Researcher: Our target is a thioredoxin from Acidobacteriota: MNRTRTAALALPLLALVSAGLTAGPAPQRAPVPAATPQELASLLGSGTWVIMEFGGEHCIPCKHMQPVLQDLRDAVGAKAVIRNFWIQDHPDVAQRHKIMLMPTQVVFNPKGEEVFRHMGYFPPAEFHAALQKLGIL

The starting binder is this nanobody: QVQLVESGGGLVQAGGSLRLSCAASGSIDDILQVGWYRQAPGKQRELVATIYFNGMTMYADSVKGRFTISRDNAKNTVYLQMNSLKPEDTAVYYCRHQAFGAEGDAEYWGQGTQVTVSS

Modelled complex:
Amino acid sequence: MNRTRTAALALPLLALVSAGLTAGPAPQRAPVPAATPQELASLLGSGTWVIMEFGGEHCIPCKHMQPVLQDLRDAVGAKAVIRNFWIQDHPDVAQRHKIMLMPTQVVFNPKGEEVFRHMGYFPPAEFHAALQKLGIL
Amino acid sequence: QVQLVESGGGLVQAGGSLRLSCAASGSIDDILQVGWYRQAPGKQRELVATIYFNGMTMYADSVKGRFTISRDNAKNTVYLQMNSLKPEDTAVYYCRHQAFGAEGDAEYWGQGTQVTVSS
Repeated sequence: MNRTRTAALALPLLALVSAGLTAGPAPQRAPVPAATPQELASLLGSGTWVIMEFGGEHCIPCKHMQPVLQDLRDAVGAKAVIRNFWIQDHPDVAQRHKIMLMPTQVVFNPKGEEVFRHMGYFPPAEFHAALQKLGIL
Repeated sequence: QVQLVESGGGLVQAGGSLRLSCAASGSIDDILQVGWYRQAPGKQRELVATIYFNGMTMYADSVKGRFTISRDNAKNTVYLQMNSLKPEDTAVYYCRHQAFGAEGDAEYWGQGTQVTVSS
């Protein structure tokens, strides 16, 4: 029951088993999909949390965000939908959401209201903490 | 190696105009976006205008309709036209180029140019 007794003692054994010392590249996970403008519009106010990464396909910090988004997708499960949105294909949507920098992460509540945003690369620990404060994690 | 030089700052009366320039020298990888930032004393640096590699522009609400960002690719220069200036626009203005390359992001900043708007 106490995470400290079980998790702490298991971590050294998992490190040995995972063999971070023998690890090749992690298995490729499914990409986080890119939303169309129509999907974005249908998701907002649909009764689910939406975590949107506004970015670009050729944007290096946006590429660095992809493993972070993949980990968060696993962590949030069914509580939230996570999508990329490629702002260069849809300047009207970028203007509507006031996207000043790629990447920008925006969280919408189940009513479709923006409740959080971060500009630039978002470190995983800080992103996780933001989602905890919002009650998603 | 890239150097960015801002120019065009100075002292101006409220309601006046200034045009800032950000000239890039040296070899730049592919530019993803260029932004103008400003920092007033004791405040955090804020992004006020950006232009993306495809020419799309975005503005902070505080400057929208008064400021215009533009780019002259032939001169390797980005401009910020500032009209209807207010005392609250007083700040050091910095340009920032964000580029991407084989080893990750490269970001370049100028040393800044002072804009002072007097009433």

How does it sit?

Modeller: Structures and binding effects here are predicted from modelled interfaces, not measured. Numbering is sequential along each chain, with no antibody scheme. The binder's CDR1 and CDR2 cover the target's Lys98 to Met102 loop, and CDR2 extends onto the helical surface from Ile87 to Gln95. CDR3 rests against the target's Ile60 and Pro61.

Researcher: Which way does M58N in CDR2 shift affinity?

Modeller: Sharply downward, by prediction. The binder's Met58 lies against the target's Ala94, Gln95, Lys98 and Met100, and with asparagine no reliable pose emerges. This starting arrangement probably depends on methionine's long, nonpolar reach.

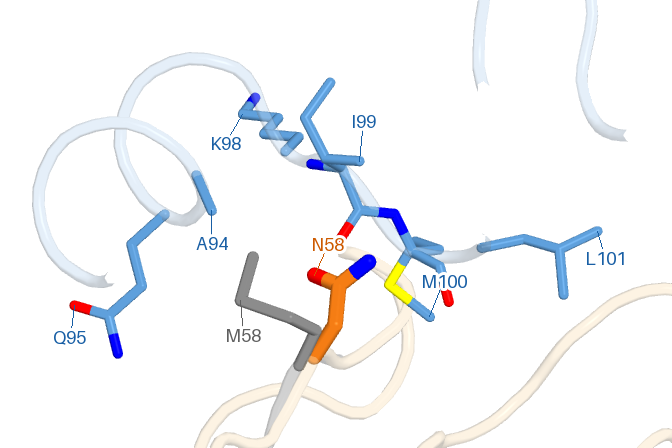
M58N overlaid on the parent's pose, with the old side chain gray, the new orange, and target residues including Gln95 and Met100 blue. Each close-up shows one of several predicted models, with close polar atoms joined by dashes; a bond that most other predictions lack is treated as absent in the text.

Researcher: Does the Q98V variant, in CDR3, lose affinity?

Modeller: Yes, a large loss is predicted. The binder's Gln98 only grazes the target's Pro61, Leu101 and Met102, yet valine leaves the docking uncertain. Such light contacts don't explain the drop.

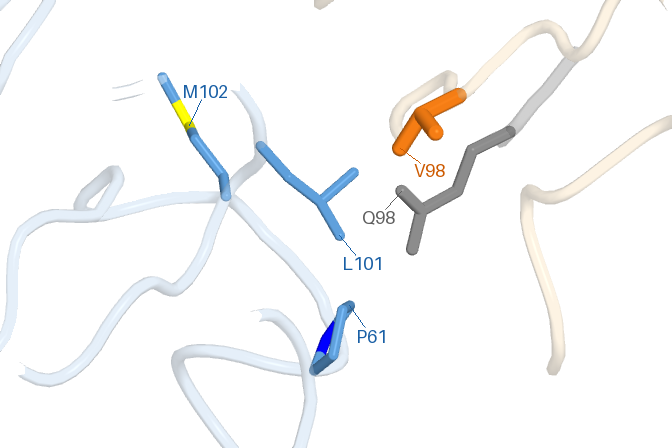
Q98V beside the target's Pro61, Leu101 and Met102.

Researcher: How would you describe the impact of Q33L in CDR1?

Modeller: Positive, the predictions say. Leucine gives up glutamine's hydrogen bond to the target's Met102 backbone but stays against Leu101, plausibly a better hydrophobic match. The pose also shifts: the binder's Leu32 trades the target's Cys59 for Ile87 and Gln88, binder Leu47 reaches target Leu101, and binder Tyr52 loses hydrogen bonds to the target's Met100 and Leu101 backbone. This becomes the parent sequence.

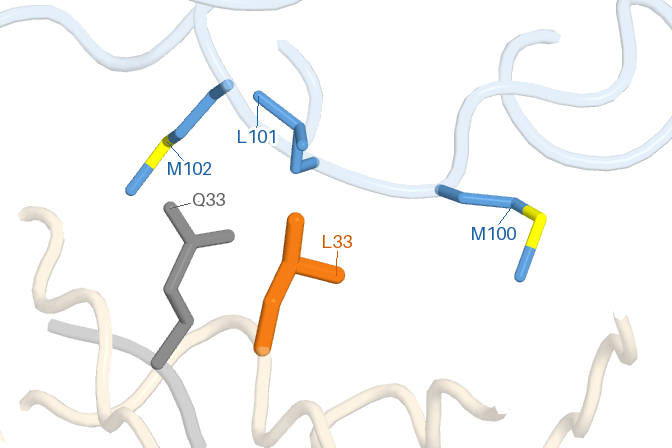
Q33L with the target's Met100, Leu101 and Met102.

Researcher: If we introduce Y52D in CDR2, should the binder improve?

Modeller: No, expect a steep decline. The binder's Tyr52 lies along the target's Pro91, Ala94 and Gln95 and hydrogen-bonds to its Ile99 backbone. Aspartate yields no convincing placement, probably because a short, charged group replaces neither the ring nor its hydrogen-bond donor.

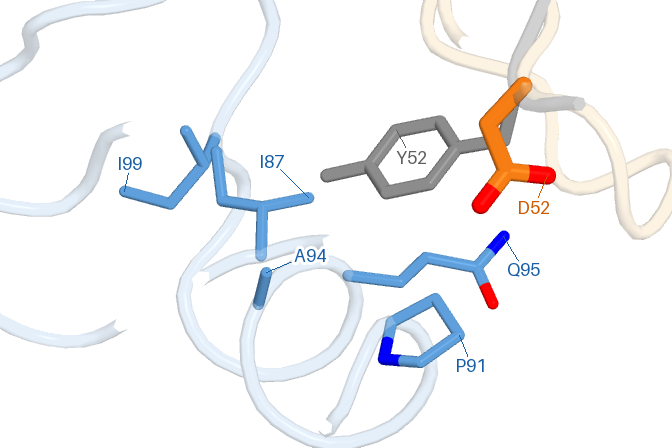
Y52D overlaid on the parent's pose, near the target's Pro91, Ala94 and Ile99.

Researcher: How does M58I, together with E107A in CDR3, alter recognition?

Modeller: Predicted recognition improves. The binder's Ile58 keeps methionine's contacts with the target's Gln95, Lys98 and Met100 and adds Ile99, though binder Leu47 leaves target Leu101. Binder position 107 makes no lasting contact before or after. The branched isoleucine may fit the loop more snugly, but neither swap can be credited alone. Both enter the parent sequence.

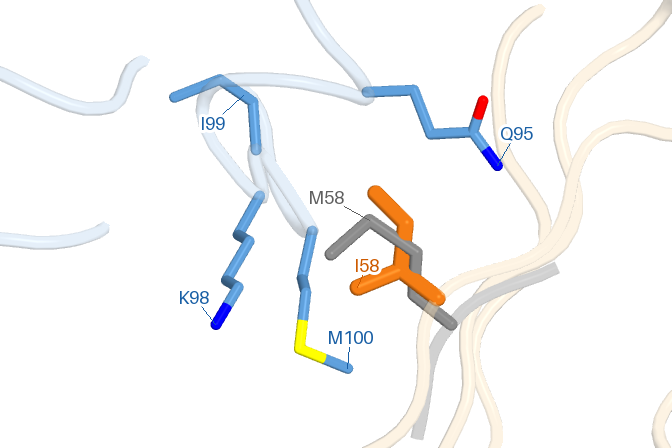
M58I among the target's Gln95, Lys98, Ile99 and Met100.

Researcher: True or false: Q98W boosts affinity.

Modeller: False; predicted affinity falls heavily. The binder's Gln98 now sits against the target's Leu101 and Met102, hydrogen-bonding to the latter's backbone. With tryptophan, no dependable pose forms. Since valine also fares badly, the site seems to prefer a slender, polar side chain.

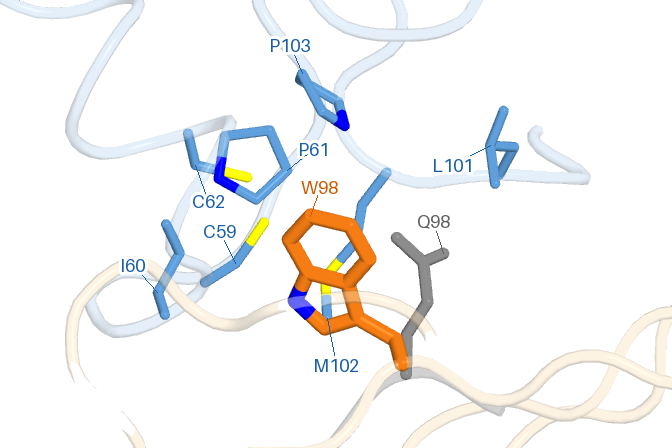
Q98W overlaid on the parent's pose, near the target's Pro61, Leu101 and Met102.

Researcher: Predict the direction in which Y52F moves affinity.

Modeller: Far downward, as modelled. Without the hydroxyl, the hydrogen bond to the target's Ile99 backbone disappears, and the ring keeps target Ile87 but exchanges Pro91 and Ala94 for Met102. The pose shifts, taking the binder's Phe53 and Asn54 off Pro91, and a salt bridge from binder Asp61 to target Lys98 does not compensate. The hydroxyl probably holds CDR2 in position.

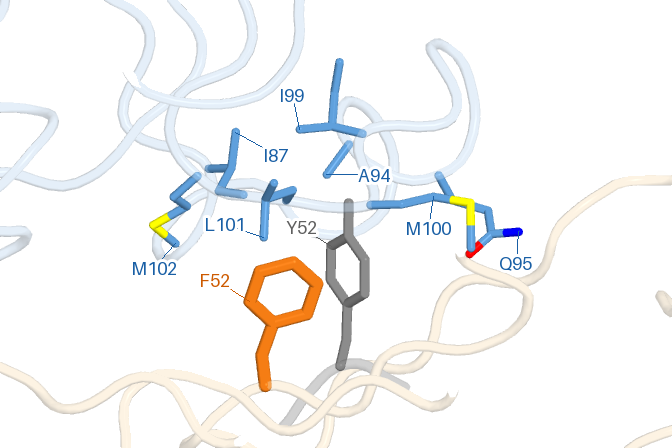
Y52F with the target's Ile87, Ile99 and Met102.

Researcher: Does the variant with L33A and I58F lose affinity?

Modeller: Yes, the computed loss is large. In the parent sequence, Leu33 meets the target's Leu101, and Ile58 nestles between the target's Gln95 and loop. The variant cannot be placed with confidence. Alanine may leave a gap and phenylalanine may crowd its site, but the effects cannot be separated.

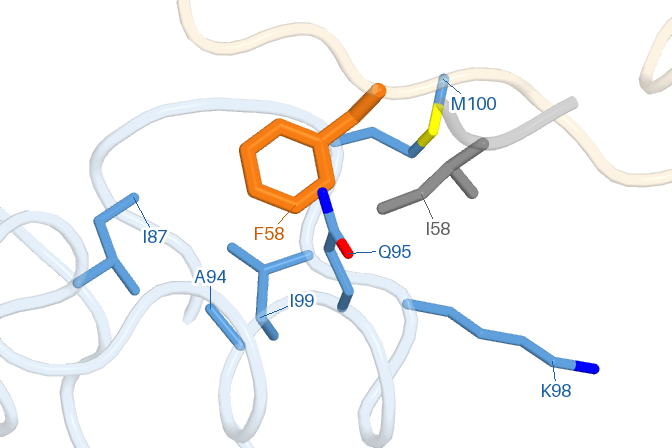
I58F beside the target's Gln95, Lys98, Ile99 and Met100.

Researcher: What impact does I58N have on binding?

Modeller: A positive one is expected. Like isoleucine, asparagine touches the target's Lys98 and Met100, but it also hydrogen-bonds to the target's backbone at Gln95 and Ile99. Binder Tyr52 gains hydrogen bonds to the target's Ala94 and Gln95 backbone, while binder Met56 leaves target Pro91. The same asparagine fares badly in the starting design, which lacks Q33L and E107A; perhaps the pose shift accompanying Q33L brings its partners within reach. Asn58 joins the parent sequence.

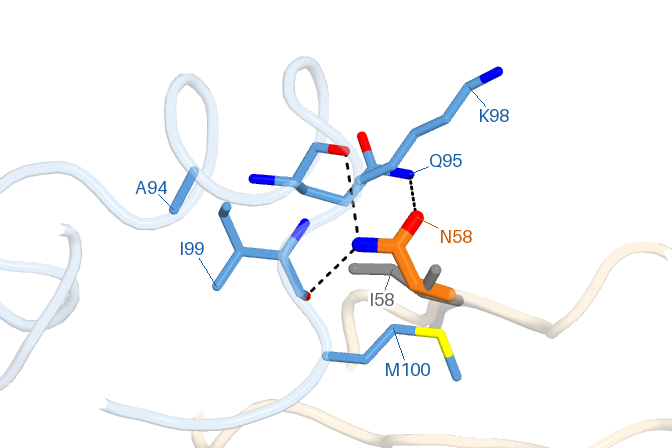
I58N with the target's Ala94, Gln95, Lys98 and Ile99.

Researcher: Should we expect improvement from L33N plus Y59W in CDR2?

Modeller: No, expect a severe decline. The binder's Leu33 lies against the target's Leu101 and Met102, whereas its Tyr59 merely brushes target Met100. The variant finds no settled pose. Asparagine may suit that greasy patch poorly, although the bulky tryptophan could also contribute.

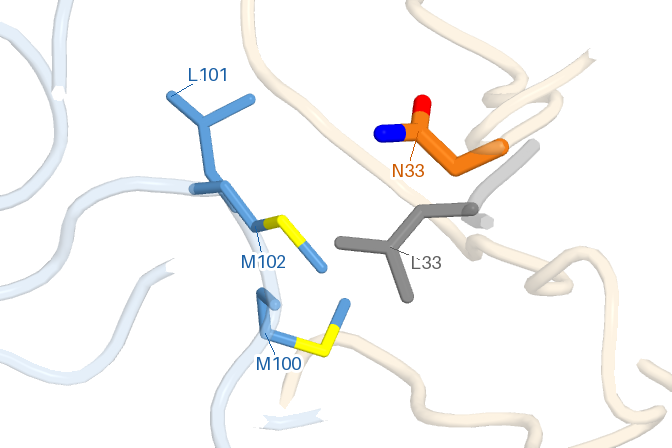
L33N near the target's Met100, Leu101 and Met102.

Researcher: How do L32G in CDR1 and F53L in CDR2 together change recognition?

Modeller: It worsens greatly in the predictions. Binder Leu32 contacts the target's Gln88 and Met102, and binder Phe53 its Gln88 and Pro91; neither replacement stays in contact. The binder's Phe100 picks up the target's Ile87 and Met102, but binder Tyr52 loses its bond to target Ala94, and binder Gln98 leaves target Leu101. The smaller side chains probably leave too much surface uncovered.

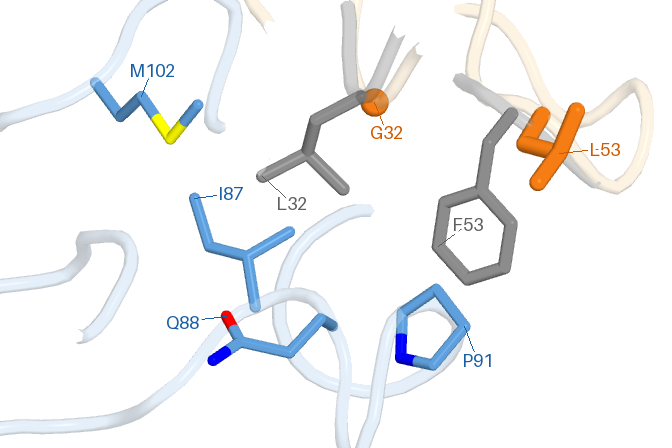
L32G and F53L with the target's Ile87, Gln88, Pro91 and Met102.

Researcher: True or false: Y52L raises affinity.

Modeller: False; modelled affinity plunges. The binder's Tyr52 now spans the target's Ile87, Pro91, Ala94 and Gln95 and hydrogen-bonds to the backbone of Ala94, Gln95 and Ile99. Leucine gives no trustworthy pose. Alongside aspartate and phenylalanine, this suggests the site needs ring and hydroxyl together.

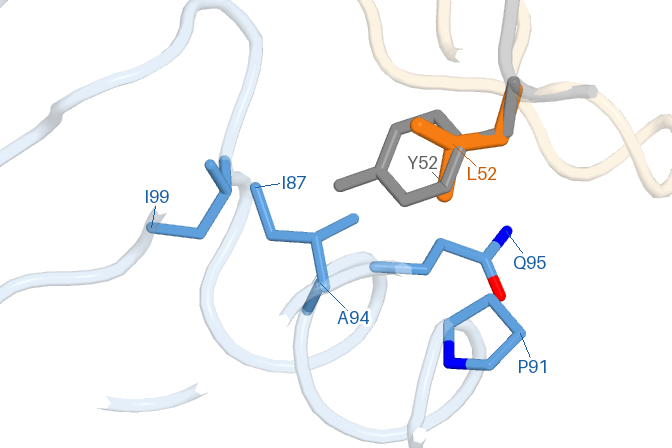
Y52L overlaid on the parent's pose, among the target's Ile87, Pro91, Gln95 and Ile99.

Researcher: Which way does T50V in CDR2 move affinity?

Modeller: Neither way; predicted affinity is about level. Valine has threonine's shape and keeps the contact with the target's Met100, but loses the hydrogen bond to its backbone. That bond apparently adds little net benefit. The parent sequence keeps Thr50.

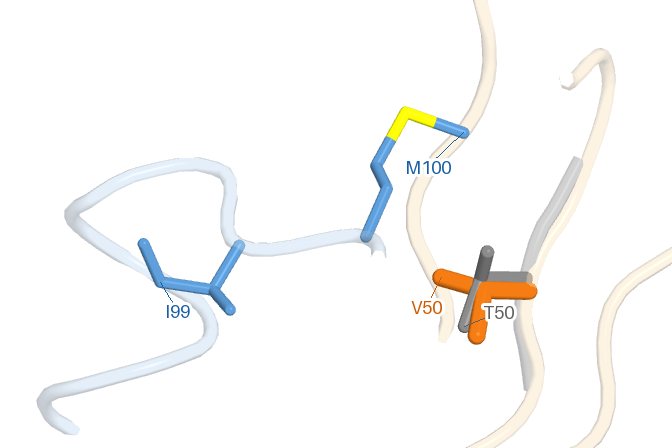
T50V beside the target's Ile99 and Met100.

Researcher: Does the variant with F53I and Y59L lose affinity?

Modeller: Yes, a loss is predicted. Isoleucine drops phenylalanine's contacts with the target's Gln88 and Pro91, while binder position 59 only skims target Met100 either way. Aromatic rings stack well on proline, so the missing Phe53 ring is a plausible cause, though this pair does not isolate it.

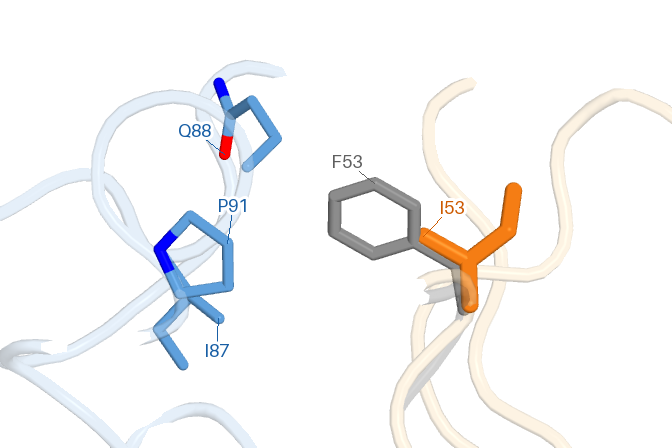
F53I near the target's Ile87, Gln88 and Pro91.

Researcher: How would you describe the impact of Y59I?

Modeller: Negligible, as computed. Tyrosine and isoleucine both hardly reach the target's Met100, so there is probably little to gain or lose. The parent sequence stays as it is.

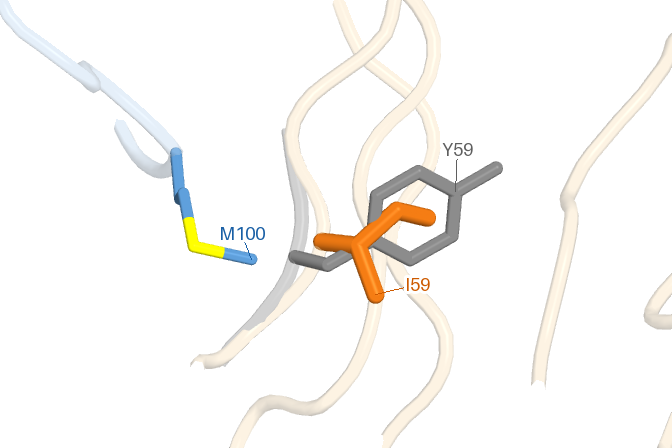
Y59I beside the target's Met100.

Researcher: Which design comes out best overall?

Modeller: The one carrying Q33L, M58N and E107A relative to the start. It is predicted to bind far better than the starting design, with a confidently modelled interface.

Its sequence is: QVQLVESGGGLVQAGGSLRLSCAASGSIDDILLVGWYRQAPGKQRELVATIYFNGMTNYADSVKGRFTISRDNAKNTVYLQMNSLKPEDTAVYYCRHQAFGAEGDAAYWGQGTQVTVSS

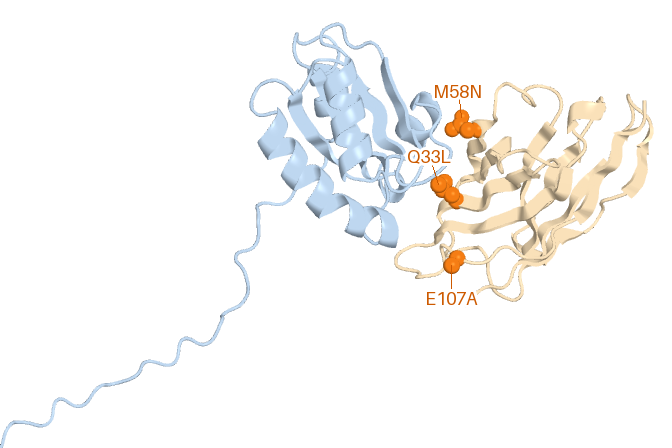
The final complex, with the target pale blue, the binder pale orange, and side chains that differ from the start as orange spheres.

Researcher: What does this target want from a binder?

Modeller: The predictions favor hydrogen bonds to the target's backbone, surrounded by hydrophobic packing. On the binder, that means tyrosine at 52, bridging the target's helix and Ile99, and glutamine at 98, reaching the target's Met102 backbone. Asparagine is preferred at 58, but only in the background carrying Q33L and E107A, so a rejected swap can deserve another look after a pose shifts.

For packing, they favor leucine at 33 against the target's Leu101 and Met102. The binder's Leu32 and Phe53 also look worth keeping, though that evidence comes from paired swaps. Binder position 50 tolerates valine and 59 tolerates isoleucine. The predictions argue against removing the ring or hydroxyl at 52, putting a branched or bulky hydrophobic residue at 98, and, less certainly, shrinking the side chains at 32, 33 and 53.